# Fitting a nanobody to a DUF1508 domain

How does a binder hold a surface where exposed backbone, polar side chains and small hydrophobic patches lie side by side? Each polar group it buries needs a partner to replace water, and each patch needs a side chain of matching shape. Our target is a DUF1508 domain-containing protein from Pandoraea, and our binder is a nanobody. All structures and binding effects here are computed estimates, not measurements.

Target: MSGTFELRRAANGDFTFRLVSSQGQIIVSSANYKARASARNGIASVRKNALESGRYERRISTAGRHYFILKARNGEPIAQSPMLASDQDVQAAIDLLKQTVTEADVADVSL

Starting binder: EVQLVESGGGLVRAGGSLRLSCAASLRTSGIFINTMGWFRQDPGKEREFVAAIEWISGSTSYPDSVKGRFTISKDNARNAVYLQMNNLKPEDTAVYYCAVTAVTARTLSESDYWGQGTQVTVSS

Backbone model:
């Protein structure tokens, strides 16, 4: 059983994607894109960059919540984790992303 | 760059219900929504937190003053949140503001965006 990249279209026409585990946990979510092809390129970028330890930026929100940003090689942010309670939870989320990304299918529910 | 449009305010008698709506318009690409929620303010007082929802997880939070009476929910497809307010009391009278915390991909800066506010008046 593997996770799924879900590519979605909002009512305003914007596209987003998220990676959902086989158990329904949202692992990462994208920013908004104005074109479907851009969102698909973002999915490919997550697959490529998630396996590289140097592509993760750990952050703390102003509300004190912990999360990470996955970046491309050039530093461009690709996807964001949910808000989490601790650095330990961030590490677990990174590990889950790495375990899930390789075999995850793409479900384009924007059609 | 996020624009917020609120609706649903009005006049209601104590014990009544109202449902507020707020839709976020994302004017550019590369915006990560972190949290959406509601604050309220009486004239001359500080703005009070009312409800929030973490965008990705769906986790909600409320202060004790509204817990059990107010419910926040979201609609991912519309980038919208709703506040169902039940068993309203005169002390719930205030201007209610929608708020979004977002991070832009270009700068990775966290910014807050605010709506114009909608009046809720609860009469005795």
């Amino acid at each position: 059983m593997s996770g799924t990249f879900e590519l979605r279209r909002a009512a305003n026409g914007d596209f987003t994607f998220r990676l959902v585990s086989s158990q329904g946990q949202i692992i990462v979510s994208s920013a908004n894109y104005k074109a479907r092809a851009s969102a698909r390129n973002g999915i490919a970028s997550v697959r490529k960059n998630a396996l590289e330890s140097g592509r993760y930026e750990r952050r703390i929100s102003t509300a004190g919540r912990h999360y990470f940003i996955l970046k491309a090689r050039n530093g461009e942010p690709i996807a964001q984790s949910p808000m989490l309670a601790s650095d330990q939870d961030v590490q677990a989320a990174i590990d889950l992303l790495k375990q899930t990304v390789t075999e995850a299918d793409v479900a384009d529910v924007s059609l | 760059e996020v624009q917020l449009v609120e609706s649903g305010g009005g006049l209601v008698r104590a014990g009544g219900s109202l449902r507020l709506s707020c839709a976020a318009s994302l004017r550019t690409s590369g915006i990560f929504i972190n949290t959406m929620g509601w604050f309220r303010q009486d004239p001359g007082k500080e703005r009070e937190f009312v409800a929030a929802i973490e965008w990705i997880s769906g986790s909600t939070s409320y202060p004790d003053s509204v817990k059990g009476r107010f419910t926040i929910s979201k609609d991912n497809a519309r980038n919208a949140v709703y506040l169902q307010m039940n068993n309203l009391k005169p002390e719930d009278t205030a201007v209610y503001y929608c708020a979004v915390t977002a991070v832009t991909a270009r700068t990775l800066s966290e910014s807050d965006y605010w709506g114009q506010g909608t009046q809720v008046t609860v009469s005795s």

Numbering is sequential along each chain, not by an antibody scheme. Each trial mutates the template, the best binder so far, which changes only when a variant improves on it.

## CDR1 and the surface beneath it

Trial 1 is S29W+F32M. Binder Ser29 grazes target residues 32–34, while Phe32 rests against the target's Ser30, Ala31, Pro77, Ala79 and Gln80. Relative to the template, predicted affinity is sharply lowered. No reliable pose emerges. Flexible methionine may be a poor substitute for a flat ring, though the bulky tryptophan could also be responsible.

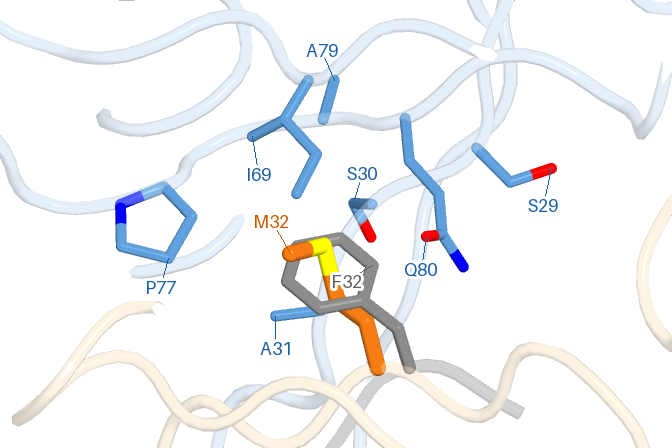
F32M near target Ser30, Ala31, Pro77 and Gln80, with the old side chain gray, the new one orange and target residues blue, as in all close-ups. Dashes in these pictures mark polar contacts in a single prediction; a bond that most other predictions lack is treated as absent in the text.

Trial 2, R27N+F32I+A105T, replaces the same ring, along with Arg27, which brushes target Lys34, and Ala105, which meets target Pro77. When these mutations are introduced, the modelled complex is much weaker. Its placement is again uncertain, and losing Phe32 is the shared suspect.

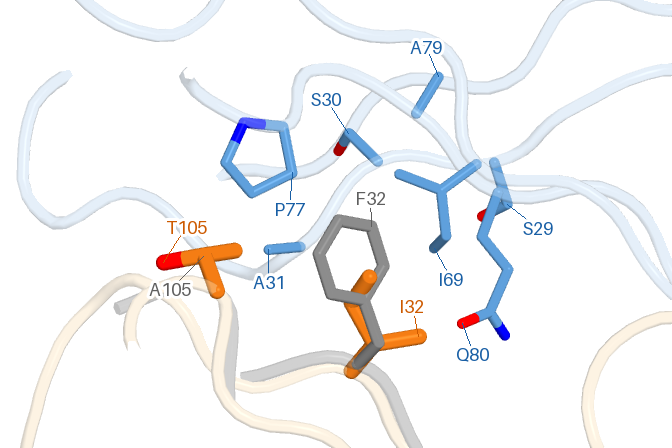
F32I+A105T laid onto the earlier pose, near target Ala31, Pro77 and Gln80.

Trial 3, T35F+D112I, changes two residues without steady target contacts. Applied to this binder, the pair is predicted to be beneficial, and it enters the template. Phe35 reaches target Ala63 and Met83, while Ile112 makes no lasting contact. Covering that hydrophobic patch is the likelier explanation, although neither mutation is tested alone.

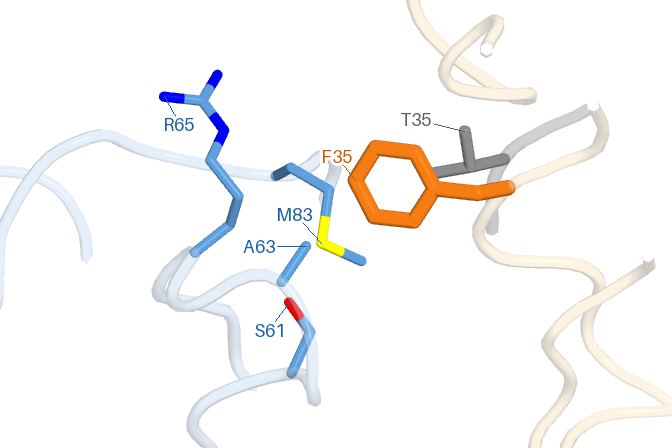
T35F beside target Ala63, Arg65 and Met83.

Trial 4 is G30K+F32Y. Binder Gly30 hydrogen-bonds through its backbone to target Asn32, and Phe32 now also touches target Ile78. With these mutations, the binder is expected to grip worse. Lys30 gains a salt bridge to target Glu76 and Tyr32 bonds to the backbone of target residues 77–79, but binder Ile31 loses its main-chain pairing with Asn32. The new polar contacts may not repay the cost of shedding water and disturbing the loop.

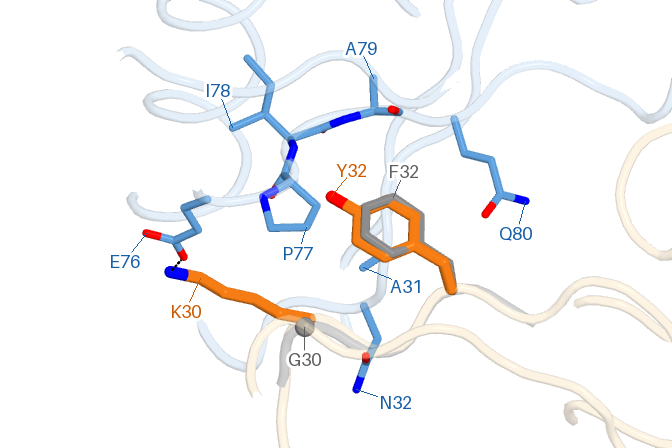
G30K+F32Y among target Asn32, Glu76, Pro77, Ile78 and Ala79.

## CDR3 and neighbouring CDR1

For trial 5, consider V103W+A105L. Val103 only skims target Tyr67, Ile69 and Gln80, and Ala105 lies against target Pro77. Predicted affinity is raised, and both mutations are carried forward. Trp103 spreads across target Arg59, Ile69, Pro77 and Gln80 and hydrogen-bonds to Gln80. Leu105 still meets Pro77, and binder Ile56 gains contact with Gln80. An indole, broad and able to donate a hydrogen bond, plausibly suits this mixed surface, though leucine may contribute too.

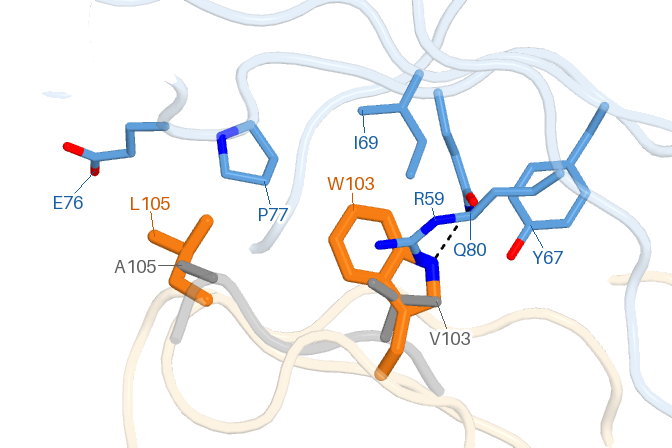
V103W+A105L near target Arg59, Ile69, Pro77 and Gln80.

Trial 6, F32V+L105M, shrinks the ring lying between target Ala31 and Gln80 and replaces the leucine on target Pro77. The computed complex is far weaker, with no dependable pose. Every nonaromatic replacement of Phe32 has gone this way, suggesting that the ring matters, although each came with other mutations.

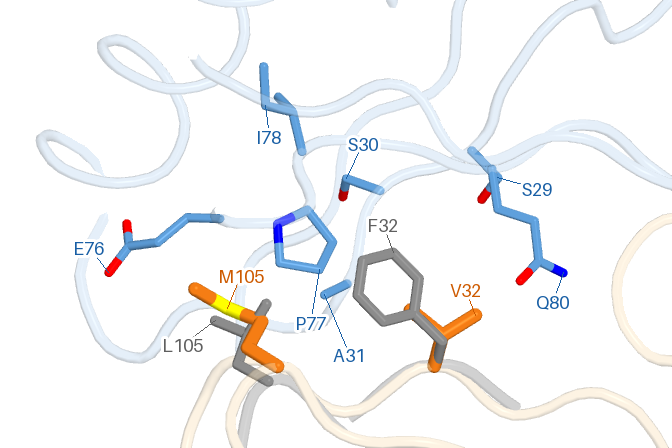
F32V+L105M near target Ser30, Ala31, Pro77 and Gln80.

Trial 7, G30D+I31L, alters two residues whose backbones bond to target Asn32. The pair is predicted to be strongly detrimental, and the binder cannot be placed with confidence. Side chains influence backbone shape, so losing flexible glycine or β-branched isoleucine may spoil the pairing.

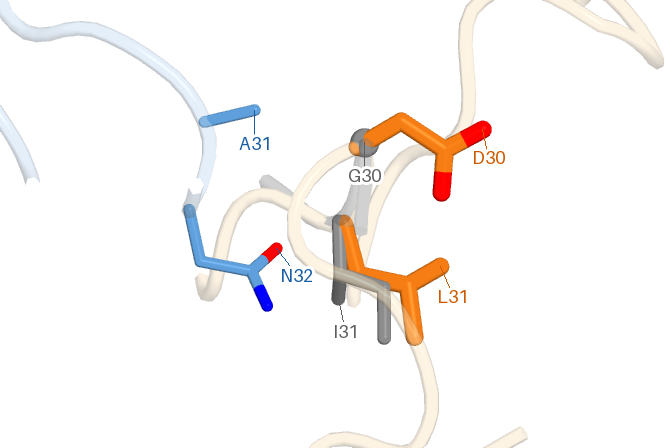
G30D+I31L laid onto the earlier pose, beside target Ala31 and Asn32.

Trial 8, T101L+S109K+S111E, changes three CDR3 residues that have no steady hold on the target. With them, the binder is predicted to grip better, and all three join the template. Leu101 just reaches target Thr62 and Ala63, while Lys109 and Glu111 form no stable contact. The contacts do little to explain this gain.

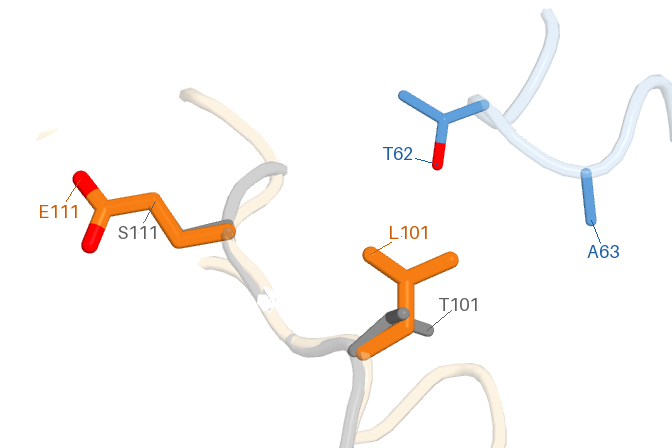
T101L+S111E near target Thr62 and Ala63.

## The edges of the interface

For trial 9, consider S29E+F35Y+E110M. Binder Ser29 grazes target residues 32–34, Phe35 covers target Ala63 and Met83, and Glu110 hydrogen-bonds to target Thr62 beside Ser61. Predicted affinity is lowered. Glu29 gains contact with target Tyr33 and Lys34, but Tyr35 leaves Ala63 and Met110 loses the Thr62 bonds. Binder Trp103 and Leu108 also let go of target Arg59. A loosened CDR3 probably outweighs the gains.

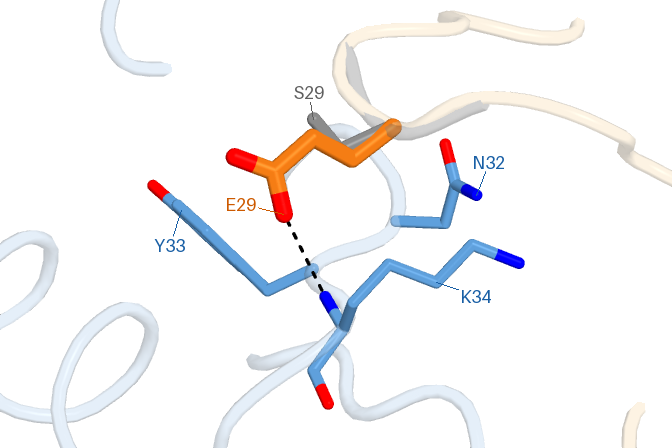
S29E beside target Asn32, Tyr33 and Lys34.

Trial 10 is L26Q+I31H+I56T. Binder Leu26 leans on target Asn32, Ile31 bonds to Asn32, and Ile56 contacts the target's Ile26, Ser29, Gln80 and Pro82. When these mutations are introduced, the modelled complex is much weaker. Backbone bonds survive, but Gln26 leaves Asn32, and Thr56 loses Gln80 while gaining a hydrogen bond to target Ser29. Reduced nonpolar packing is a plausible cause.

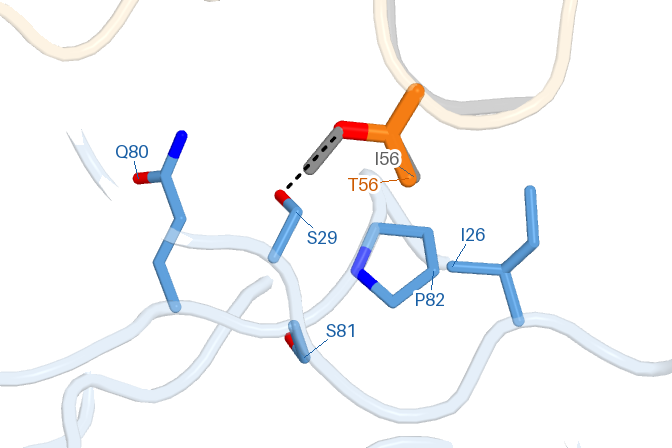
I56T among target Ile26, Ser29, Gln80 and Pro82.

Trial 11 is T28R+L108I+E110R. Thr28 bonds through its backbone to target Asn32, Leu108 holds target Arg59 and Pro77, and Glu110 bonds to target Thr62. The set is predicted to be highly detrimental, and no trustworthy pose remains. Arginine cannot take over a carboxylate's role as a hydrogen-bond acceptor, which is one possible cause among several.

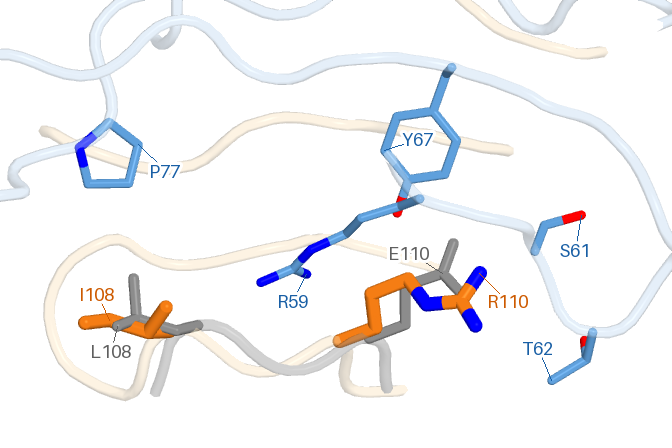
L108I+E110R near target Arg59, Ser61, Thr62 and Pro77.

Trial 12 is L26N+R27W. Binder Leu26 touches target Asn32 and makes a backbone bond to target Lys34, which Arg27 only brushes. With this pair, the binder is expected to grip worse. Asn26 loses steady contact, Trp27 adds nothing, and binder Thr28 and Ile31 lose bonds to Asn32. Despite gains elsewhere, CDR1 appears less well seated.

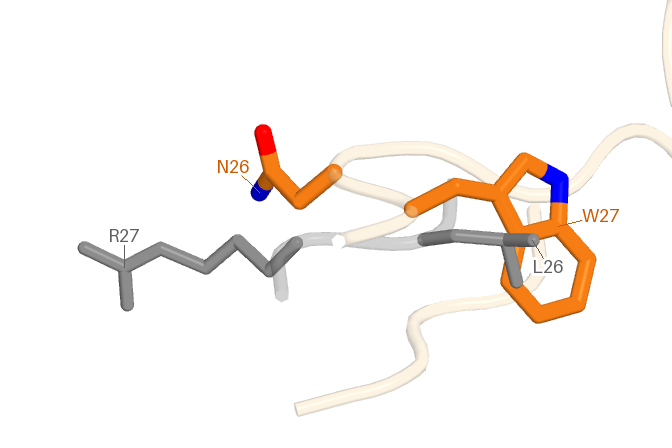
L26N+R27W with the old binder laid onto the new pose, where no target residue is close enough to be drawn.

## CDR2 and the flanking loops

For trial 13, consider E54S+E110S. Glu54 lies against target Met83, no longer showing its starting salt bridge to target Arg65, and Glu110 bonds to target Thr62. Predicted affinity is greatly lowered, and the pose is unresolved. Serine may be too short to reach either partner.

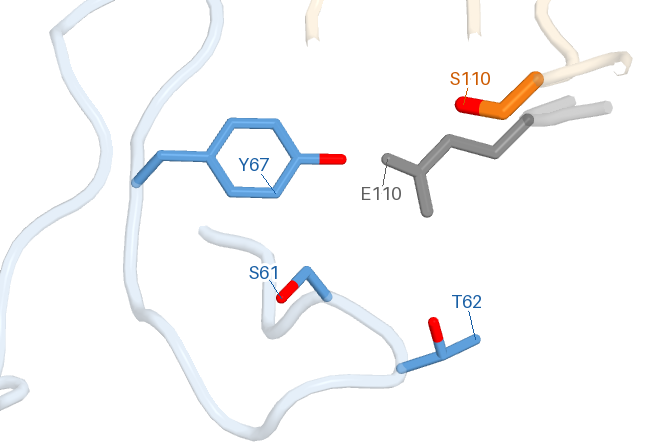
E110S near target Ser61, Thr62 and Tyr67.

Trial 14, E54N+L101F, changes the glutamate on target Met83 and the leucine skimming target Thr62 and Ala63. The computed complex is weaker. Asn54 keeps Met83 and bonds to its backbone, while Phe101 only grazes Thr62. The contacts offer no clear explanation, though losing negative charge near target Arg65 might matter.

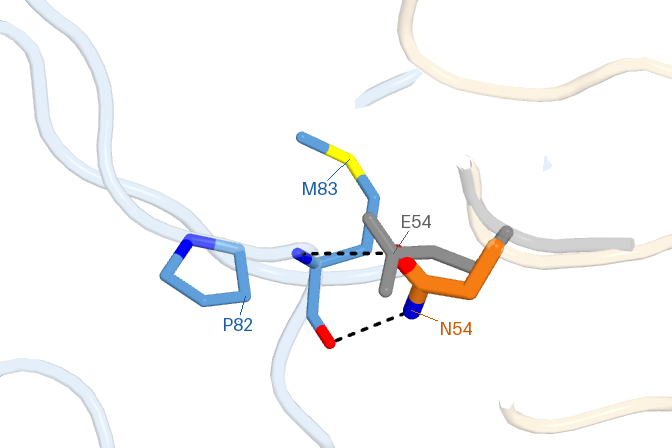
E54N beside target Pro82 and Met83.

Trial 15 is F35K+I56W. Phe35 covers target Ala63 and Met83, and Ile56 sits between the target's Ile26 and Pro82. The pair is predicted to be severely detrimental, leaving no credible pose. Lysine would bring positive charge to a hydrophobic patch near target Arg65, and tryptophan may be too large for its site.

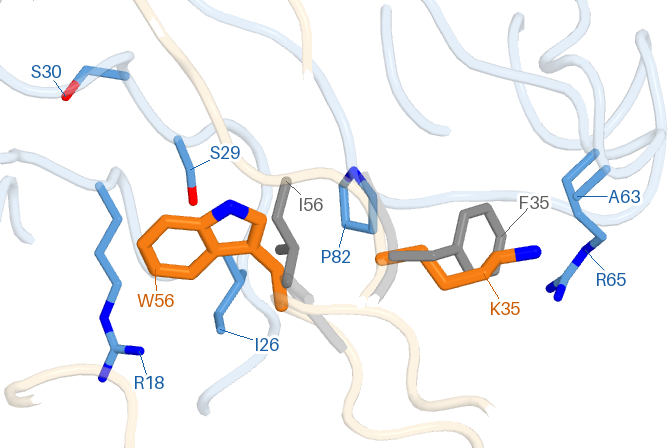
F35K+I56W laid onto the earlier pose, near target Ile26, Ala63, Arg65 and Pro82.

Trial 16, S29D+G30Q+I31L, alters the lightly engaged binder Ser29 and the next two residues, which pair with target Asn32. With these mutations, the binder is predicted to grip worse. Gln30 contacts target Ala31 and Asn32, but Asp29 and Leu31 have no steady partners, and binder Leu26 and Thr28 lose their backbone bonds. The loop seems to slip out of register.

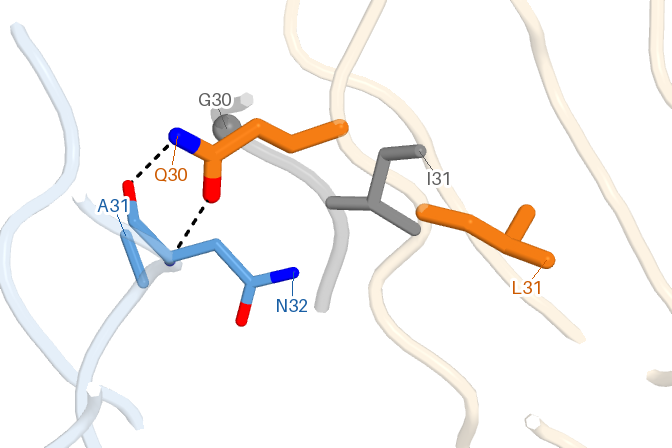
G30Q+I31L beside target Ala31 and Asn32.

For trial 17, consider F35L+E54G. Both original residues touch target Met83, and Phe35 also covers target Ala63. Predicted affinity is lowered. Leu35 only skims the patch, Gly54 loses contact, and binder Trp103 leaves target Arg59. The smaller residues probably leave Met83 poorly covered.

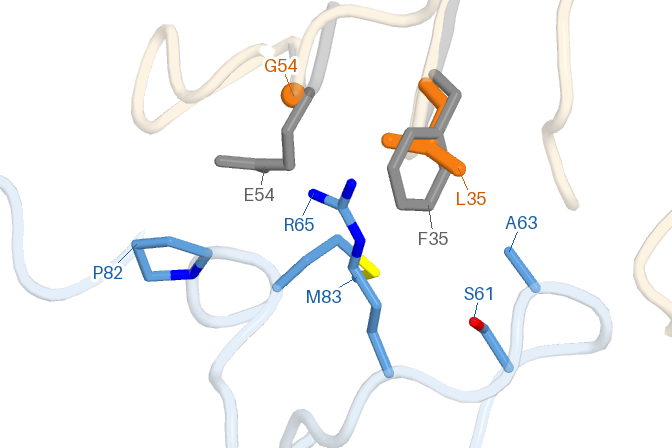
F35L+E54G near target Ala63, Arg65 and Met83.

Trial 18, L26I+E54L, replaces the leucine on target Asn32 and the glutamate on target Met83. The modelled complex is far weaker. Ile26 keeps only glancing contacts and loses the backbone bond to target Lys34. Leu54 still meets Met83, but binder Phe35 no longer does. Altered branching at 26 and lost charge at 54 are both plausible causes.

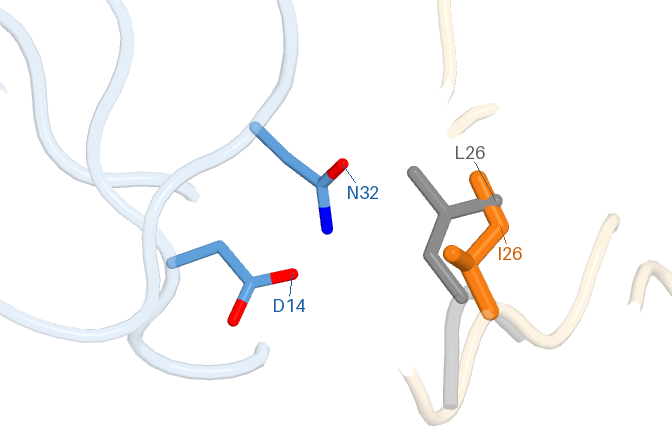
L26I near target Asp14 and Asn32.

## The interface as a whole

The best design is the template from trial 8, carrying T35F+T101L+V103W+A105L+S109K+S111E+D112I. It is predicted to bind far better than the starting nanobody, with a confidently modelled interface.

Final binder: EVQLVESGGGLVRAGGSLRLSCAASLRTSGIFINFMGWFRQDPGKEREFVAAIEWISGSTSYPDSVKGRFTISKDNARNAVYLQMNNLKPEDTAVYYCAVLAWTLRTLKEEIYWGQGTQVTVSS

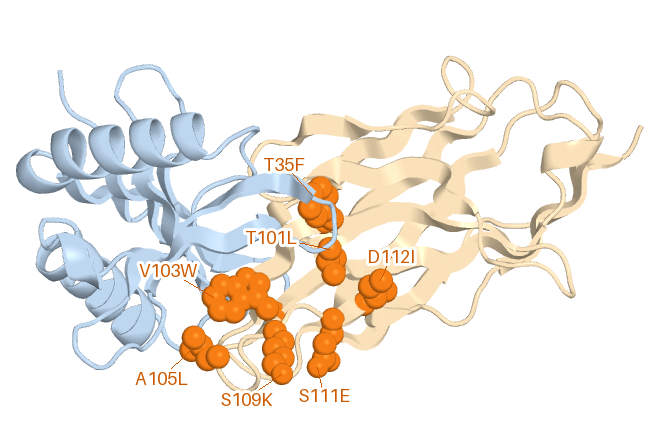
The final complex, with the target pale blue, the binder pale orange and side chains that differ from the start as orange spheres.

The predictions favor a CDR1 that keeps its backbone bonds to target Asn32 and Lys34, with Leu26, Gly30 and Ile31 intact and Phe32 lying against target Ala31 and Gln80. They favor phenylalanine at binder position 35 over target Ala63 and Met83, and a medium-sized hydrophobe, Ile56, beside target Pro82. In CDR3, they favor Trp103 against target Ile69 and Gln80, with leucines at 105 and 108 on target Pro77. Glutamates are preferred at 54, beside target Met83, and at 110, bonding to target Thr62.

Since the mutations always come in groups, these individual preferences are inferences. The predictions argue against removing the aromatic rings, replacing either glutamate, or trading nonpolar packing and CDR1 backbone pairing for new polar contacts.